# Side chains at the helical face of an ANTAR domain protein

A methionine lies at the centre of this site on a Streptomyces ANTAR domain-containing protein, touched by both interface helices of a 91-residue minibinder.

Target sequence: MHVPGLESRVLRLHPAPSEDAQLRRALAAQSAVHMAEGALAVLGPVPLAEARQVLVDLGSAVGMDVATVAEHLLNVVQGRGAPVAVTDGLDRALAPYRRNEPLV

Starting binder: PTPNDKYLAMIKEDLANMQKIAFGLADFFLSKVSDLEGKKTVLAAALKLLKSGMTGFIDDLGIKDKELLGKAKQAADDVMEDSKKRAAEKL

Every structure and binding effect here came from computational prediction, and none was measured.

Binder helix 1 ran from the target's charged D20 and R24, past L27, S31 and M35, to V77 and Q78. Helix 2 covered target H34, G38 and A39. Each variant was made from, and compared with, the best design so far, called the working design.

## The centre around target M35 and S31

Variant 1 combined I21->M with G53->R and was a far poorer predicted binder. Binder I21 had rested against target M35 and L74, while G53 had only grazed H34 and M35. Arginine may have been too large for that space, but the variant could not be placed reliably, and neither substitution could be blamed alone.

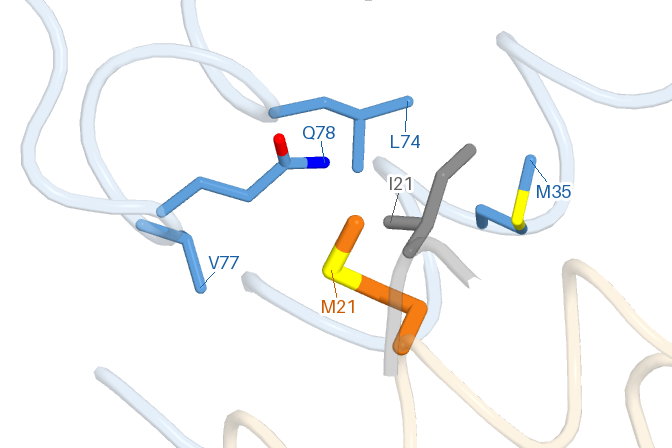
Binder I21->M is shown near target M35, L74, V77 and Q78, with the old side chain gray, the new one orange and target residues blue. Here and below, any dashes link polar atoms that lie close in one sampled model; the text goes by what most predictions agree on, which may be fewer bonds.

With M10->Q and M18->T, in variant 2, the modelled interface deteriorated sharply. Binder M10 had lain across target D20, L23, R24 and L27, and M18 against S31 and M35. No dependable binding arrangement emerged, perhaps because two nonpolar contacts on helix 1 turned polar at once.

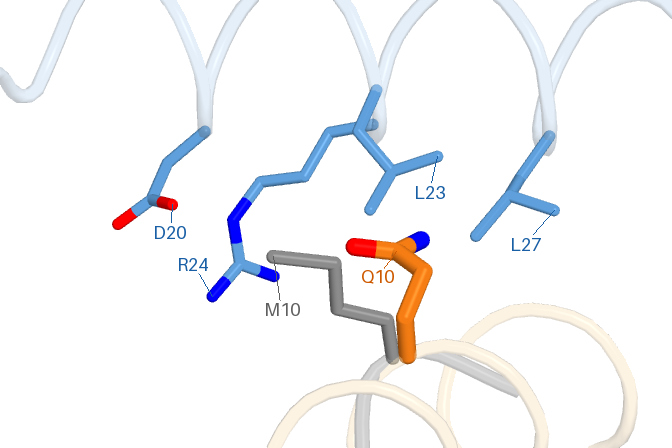
Binder M10->Q is laid onto the earlier design's pose beside target D20, L23, R24 and L27.

Variant 3, D14->N, was predicted to improve binding and became the working design. Asparagine kept the aspartate's contacts with target L27 and S31 and added a hydrogen bond to S31. A neutral amide may be easier than a carboxylate to shelter beside a leucine, at least in these surroundings.

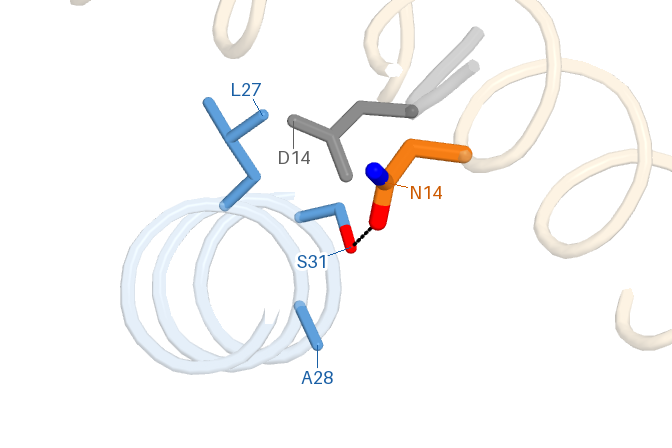
Binder D14->N is shown with target L27, A28 and S31.

## Along helix 1, between target G79 and L27

F28->L, variant 4, was predicted to weaken binding greatly. The binder's ring had reached target Q78 and the loop residue G79, whereas leucine met only Q78. The likely cost was reduced coverage of this edge with no new interaction in exchange.

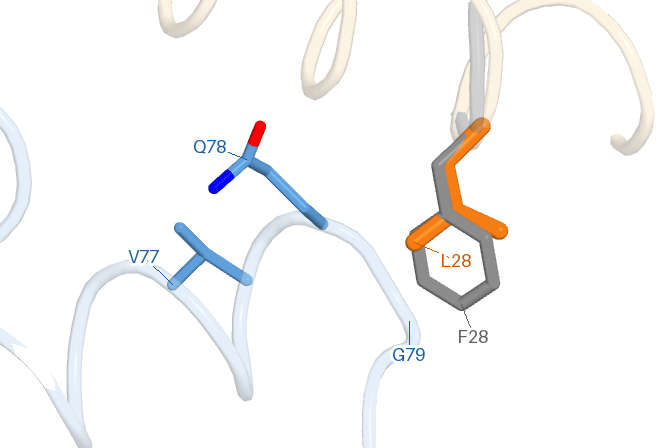
Binder F28->L is shown with target V77, Q78 and G79.

Variant 5 paired N14->Q with L25->I, was superior by the score, and was carried forward. The longer glutamine kept the hydrogen bond to target S31 and lay against L27 and A28. Isoleucine met target V77 as leucine had, while binder A45 lost touch with V42. Either substitution could have supplied the gain.

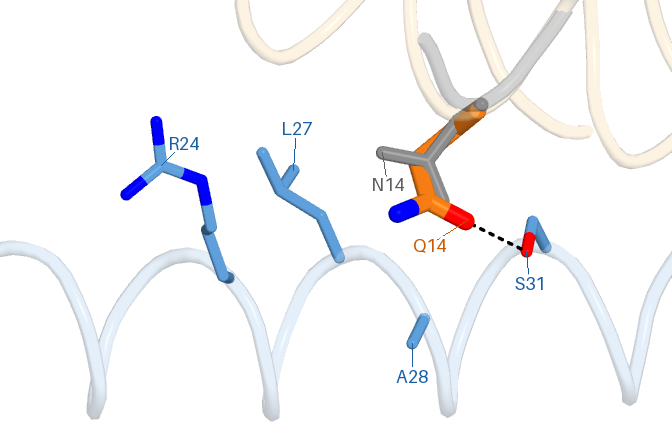
Binder N14->Q is shown with target R24, L27, A28 and S31.

Y7->P and F57->L made variant 6 a poorer predicted binder. Binder Y7 had covered target L23 and L27, but proline only brushed V10. F57 had spanned target L27, Q30, S31 and H34, of which leucine retained only Q30. New contacts from binder A45 to V42 and L61 to L27 apparently did not make up for the rings, and proline can also strain a helix.

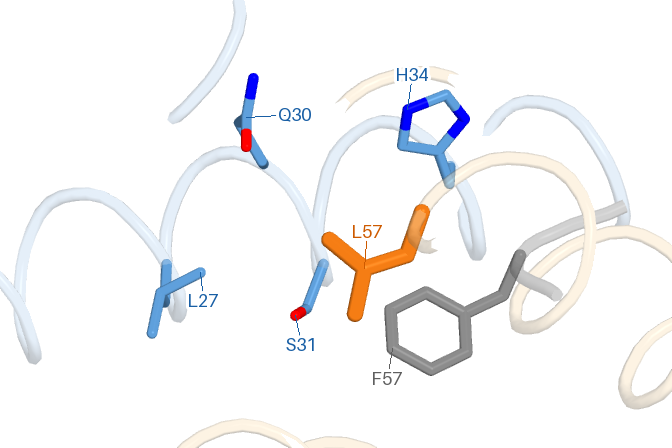
Binder F57->L is shown with target L27, Q30, S31 and H34.

Variant 7, I11->Y, left predicted binding about the same and was set aside. Isoleucine had made no consistent contact. Tyrosine reached target L27, but binder Y7 lost its own contact there, suggesting that one ring merely stood in for another.

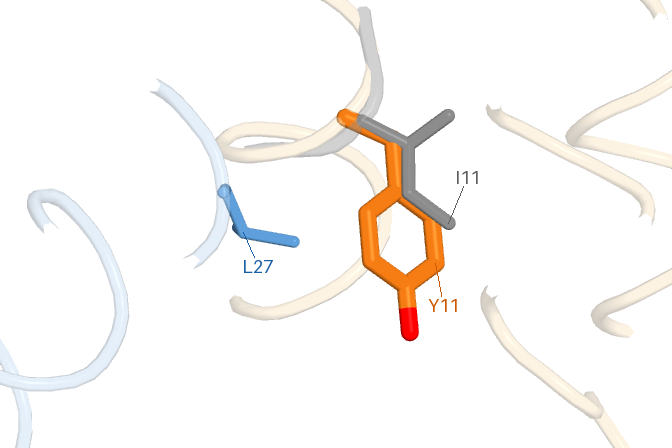
Binder I11->Y is shown with target L27.

## The patch at target G38 and the rim at R24

In variant 8, I25->V and L49->F were predicted to impair binding. Valine still met target V77, and phenylalanine met M35, G38 and A39 just as leucine had. The contacts therefore did not explain the decline.

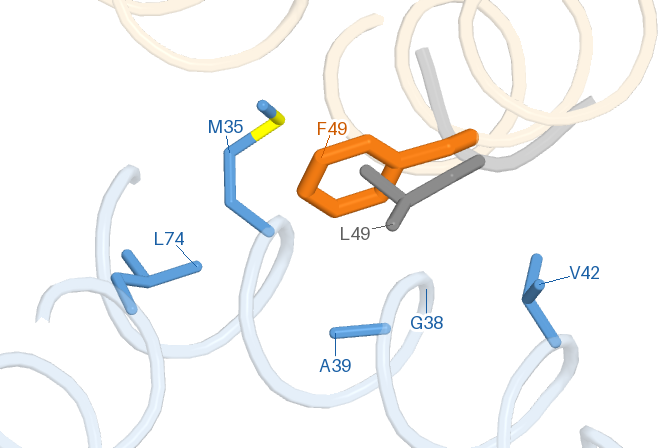
Binder L49->F is shown with target M35, G38, A39, V42 and L74.

E13->Q, variant 9, made little difference to the score and was not kept. The binder lost its salt bridge to target R24, and glutamine found no lasting partner. Exposed ion pairs often contribute little because water competes for both charges, which may have applied here.

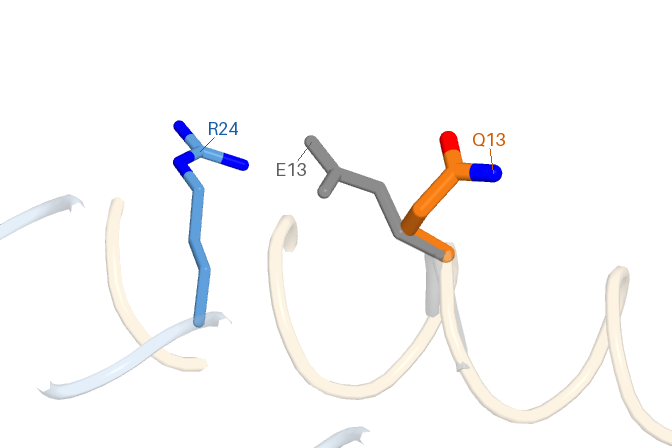
Binder E13->Q is shown with target R24.

## Both helices around target H34 and M35

Variant 10 carried M18->E and K48->D and scored about level with the working design, which stayed in place. Glutamate preserved the methionine's contacts with target S31 and M35 and formed a hydrogen bond to S31, while binder Q14 lost its own, possibly an even trade. Binder K48 had had no regular partner, and aspartate scarcely reached target V42.

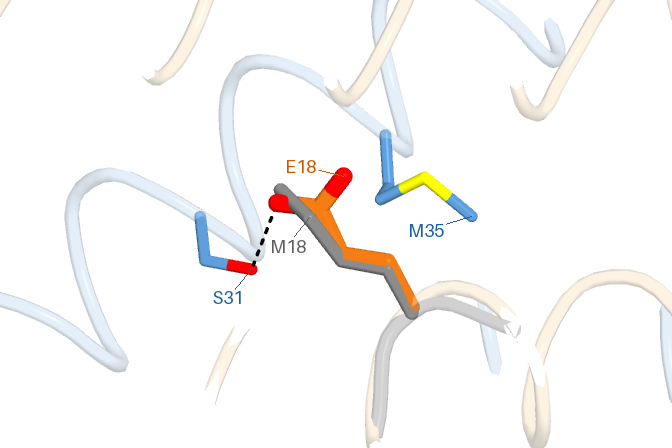
Binder M18->E is shown with target S31 and M35.

M18->F with I21->K, variant 11, was far inferior by the score. Phenylalanine kept target S31 and M35 and added H34. Lysine stayed against M35 but gave up L74, forming a salt bridge with target E71. A charge on this nonpolar patch was a plausible cause, although this pair alone could not establish it.

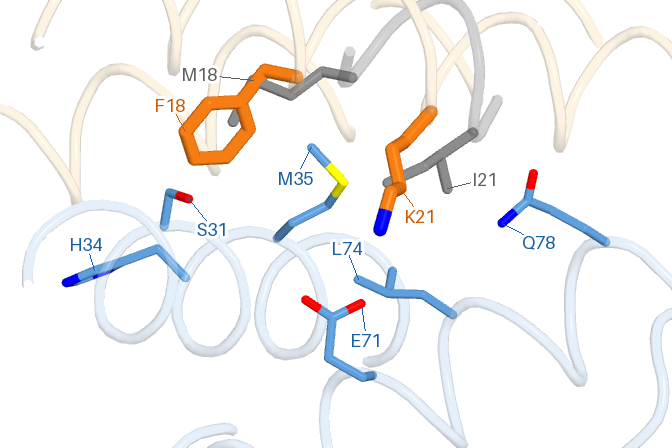
Binder I21->K and M18->F are shown with target S31, H34, M35, E71, L74 and Q78.

Variant 12 introduced K48->F and L49->Y, and the modelled interface deteriorated severely. Neither residue at binder position 48 engaged the target steadily. Tyrosine kept target M35 and G38 and hydrogen-bonded to the M35 backbone, but lost A39. A bulky polar ring may have fitted poorly over such small residues.

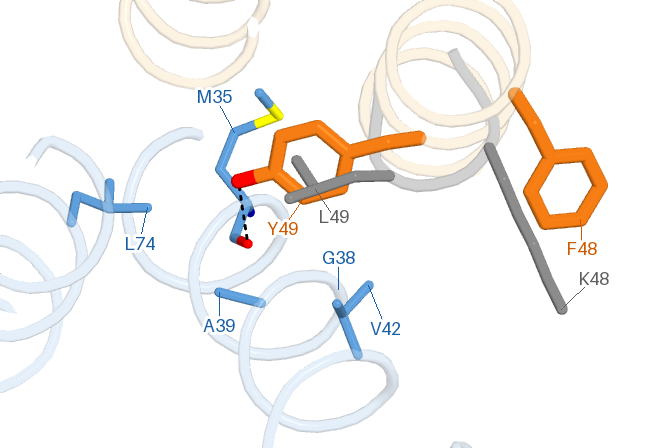
Binder L49->Y and K48->F are shown with target M35, G38, A39, V42 and L74.

I25->S and F57->Y, in variant 13, had no clear effect on predicted binding and were not adopted. Serine stayed against target V77 and hydrogen-bonded to its backbone, while tyrosine kept all the phenylalanine's partners. Binder G56 lost its backbone hydrogen bond to target H34, perhaps offset by gains such as binder S52 meeting target L48.

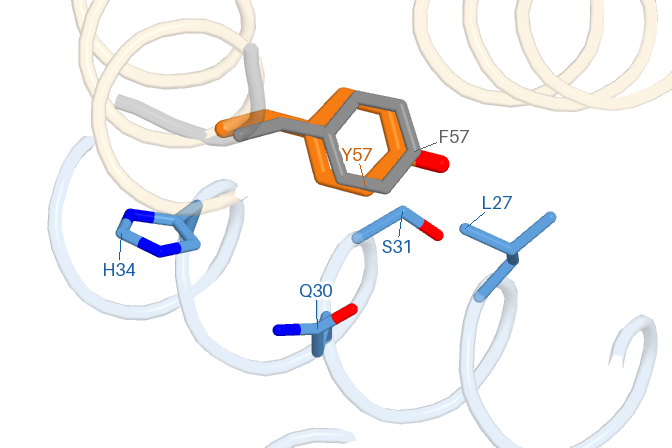
Binder F57->Y is shown with target L27, Q30, S31 and H34.

Variant 14, I21->Q with L49->K, was a much poorer predicted binder. Glutamine only skimmed target M35, L74 and Q78, where isoleucine had sat firmly on the first two. Lysine left M35 and lay over target G38, A39 and V42. Both substitutions put polar groups against nonpolar surface, probably at a cost in shedding water.

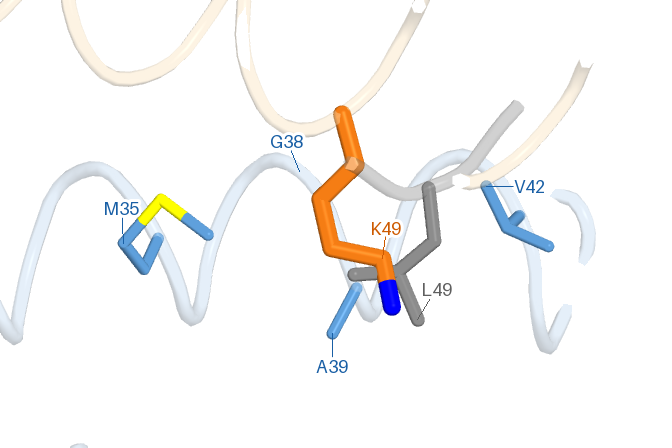
Binder L49->K is shown with target M35, G38, A39 and V42.

With F28->N and F57->W, variant 15 scored about the same and was not retained. Asparagine lost target G79 but kept Q78 and hydrogen-bonded to the V77 backbone. Tryptophan kept the old ring's partners and bonded to the backbone of target L27, while binder G56 lost its bond to H34. Either new bond might explain why removing F28 was tolerated here, unlike in variant 4.

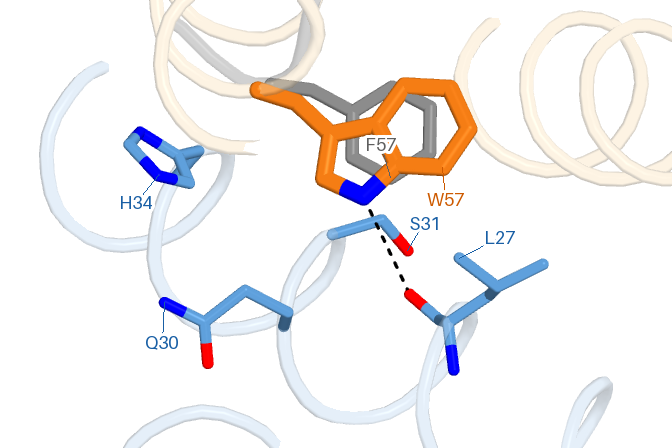
Binder F57->W is shown with target L27, Q30, S31 and H34.

## Helix 2 at target V42 and L48

L49->I and S52->I, variant 16, were predicted to strengthen binding, and both entered the working design. Binder I49 left target M35, kept G38 and A39, and added V42 and L43. I52 settled against target G38 and L48, which serine had hardly reached, and binder Q14 gained packing against S31. Branched aliphatic side chains seemed to suit this nonpolar surface, although their separate contributions were unresolved.

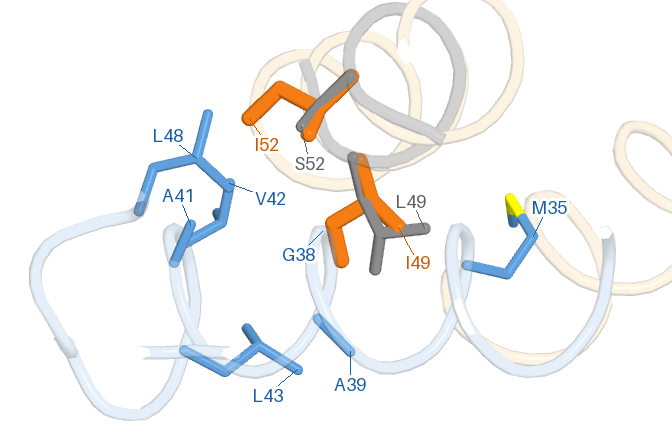
Binder L49->I and S52->I are shown with target M35, G38, A39, A41, V42, L43 and L48.

## Helix 1 from target D20 to M35

Variant 17 combined M10->F with Q14->D, left the score essentially unchanged, and was set aside. Phenylalanine kept target D20, L23 and R24 but lost L27. Aspartate touched L27 and S31, giving up A28 and the hydrogen bond. Given variant 3, the ring may have masked a cost at position 14, but the contacts showed no such compensation.

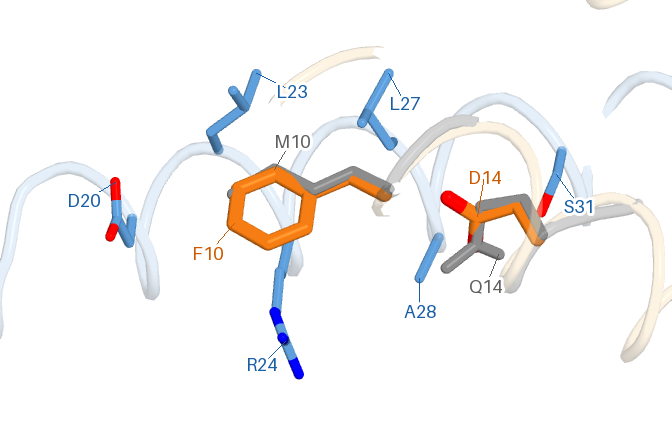
Binder M10->F and Q14->D are shown with target D20, L23, R24, L27, A28 and S31.

M18->F alone, variant 18, was neither a better nor a poorer predicted binder, so methionine stayed. The ring met the same target residues, S31 and M35, and binder I49 gained contact with M35. This tolerance pointed to I21->K as the main problem in variant 11, although the working design had since changed.

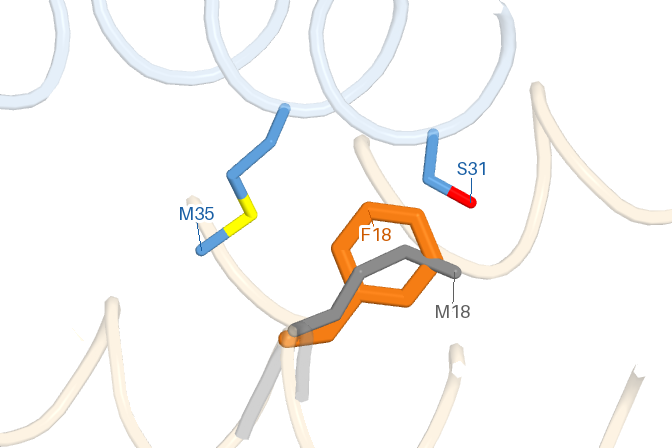
Binder M18->F is shown with target S31 and M35.

## The whole interface

The best design was variant 16, a far better predicted binder than the start, from which it differed by D14->Q, L25->I, L49->I and S52->I.

Final binder: PTPNDKYLAMIKEQLANMQKIAFGIADFFLSKVSDLEGKKTVLAAALKILKIGMTGFIDDLGIKDKELLGKAKQAADDVMEDSKKRAAEKL

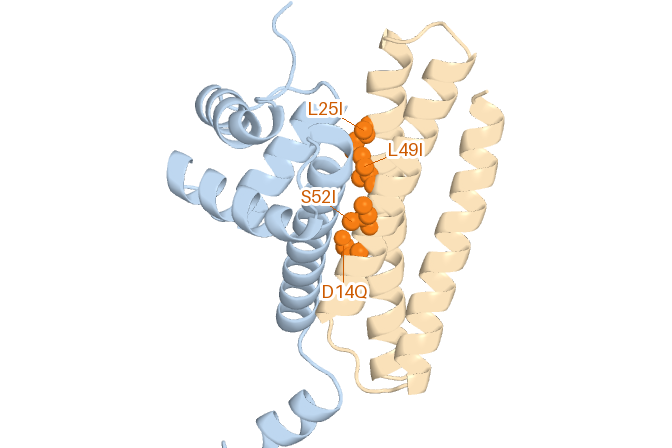
The final complex is shown with the target pale blue, the binder pale orange and side chains that differ from the start as orange spheres.

The predictions favored an aliphatic core, with binder I21 on target M35 and L74, and I49 and I52 over G38, A39, V42, L43 and L48. Around it they favored an amide at binder position 14 beside target S31, F28 at Q78 and G79, and an aromatic ring at position 57 across L27 to H34. Position 10 accepted methionine or phenylalanine, while positions 11, 13, 18, 25 and 48 each tolerated quite different chemistry in at least one variant.

The choices to avoid, by these predictions, were leucine at binder position 28, polar or charged residues at 21, and rings or lysine at 49. Proline at 7 with leucine at 57, methionine at 21 with arginine at 53, and polar residues at both 10 and 18 were also disfavored. Only the warning at position 28 rested on a lone substitution; the others were inferred from pairs.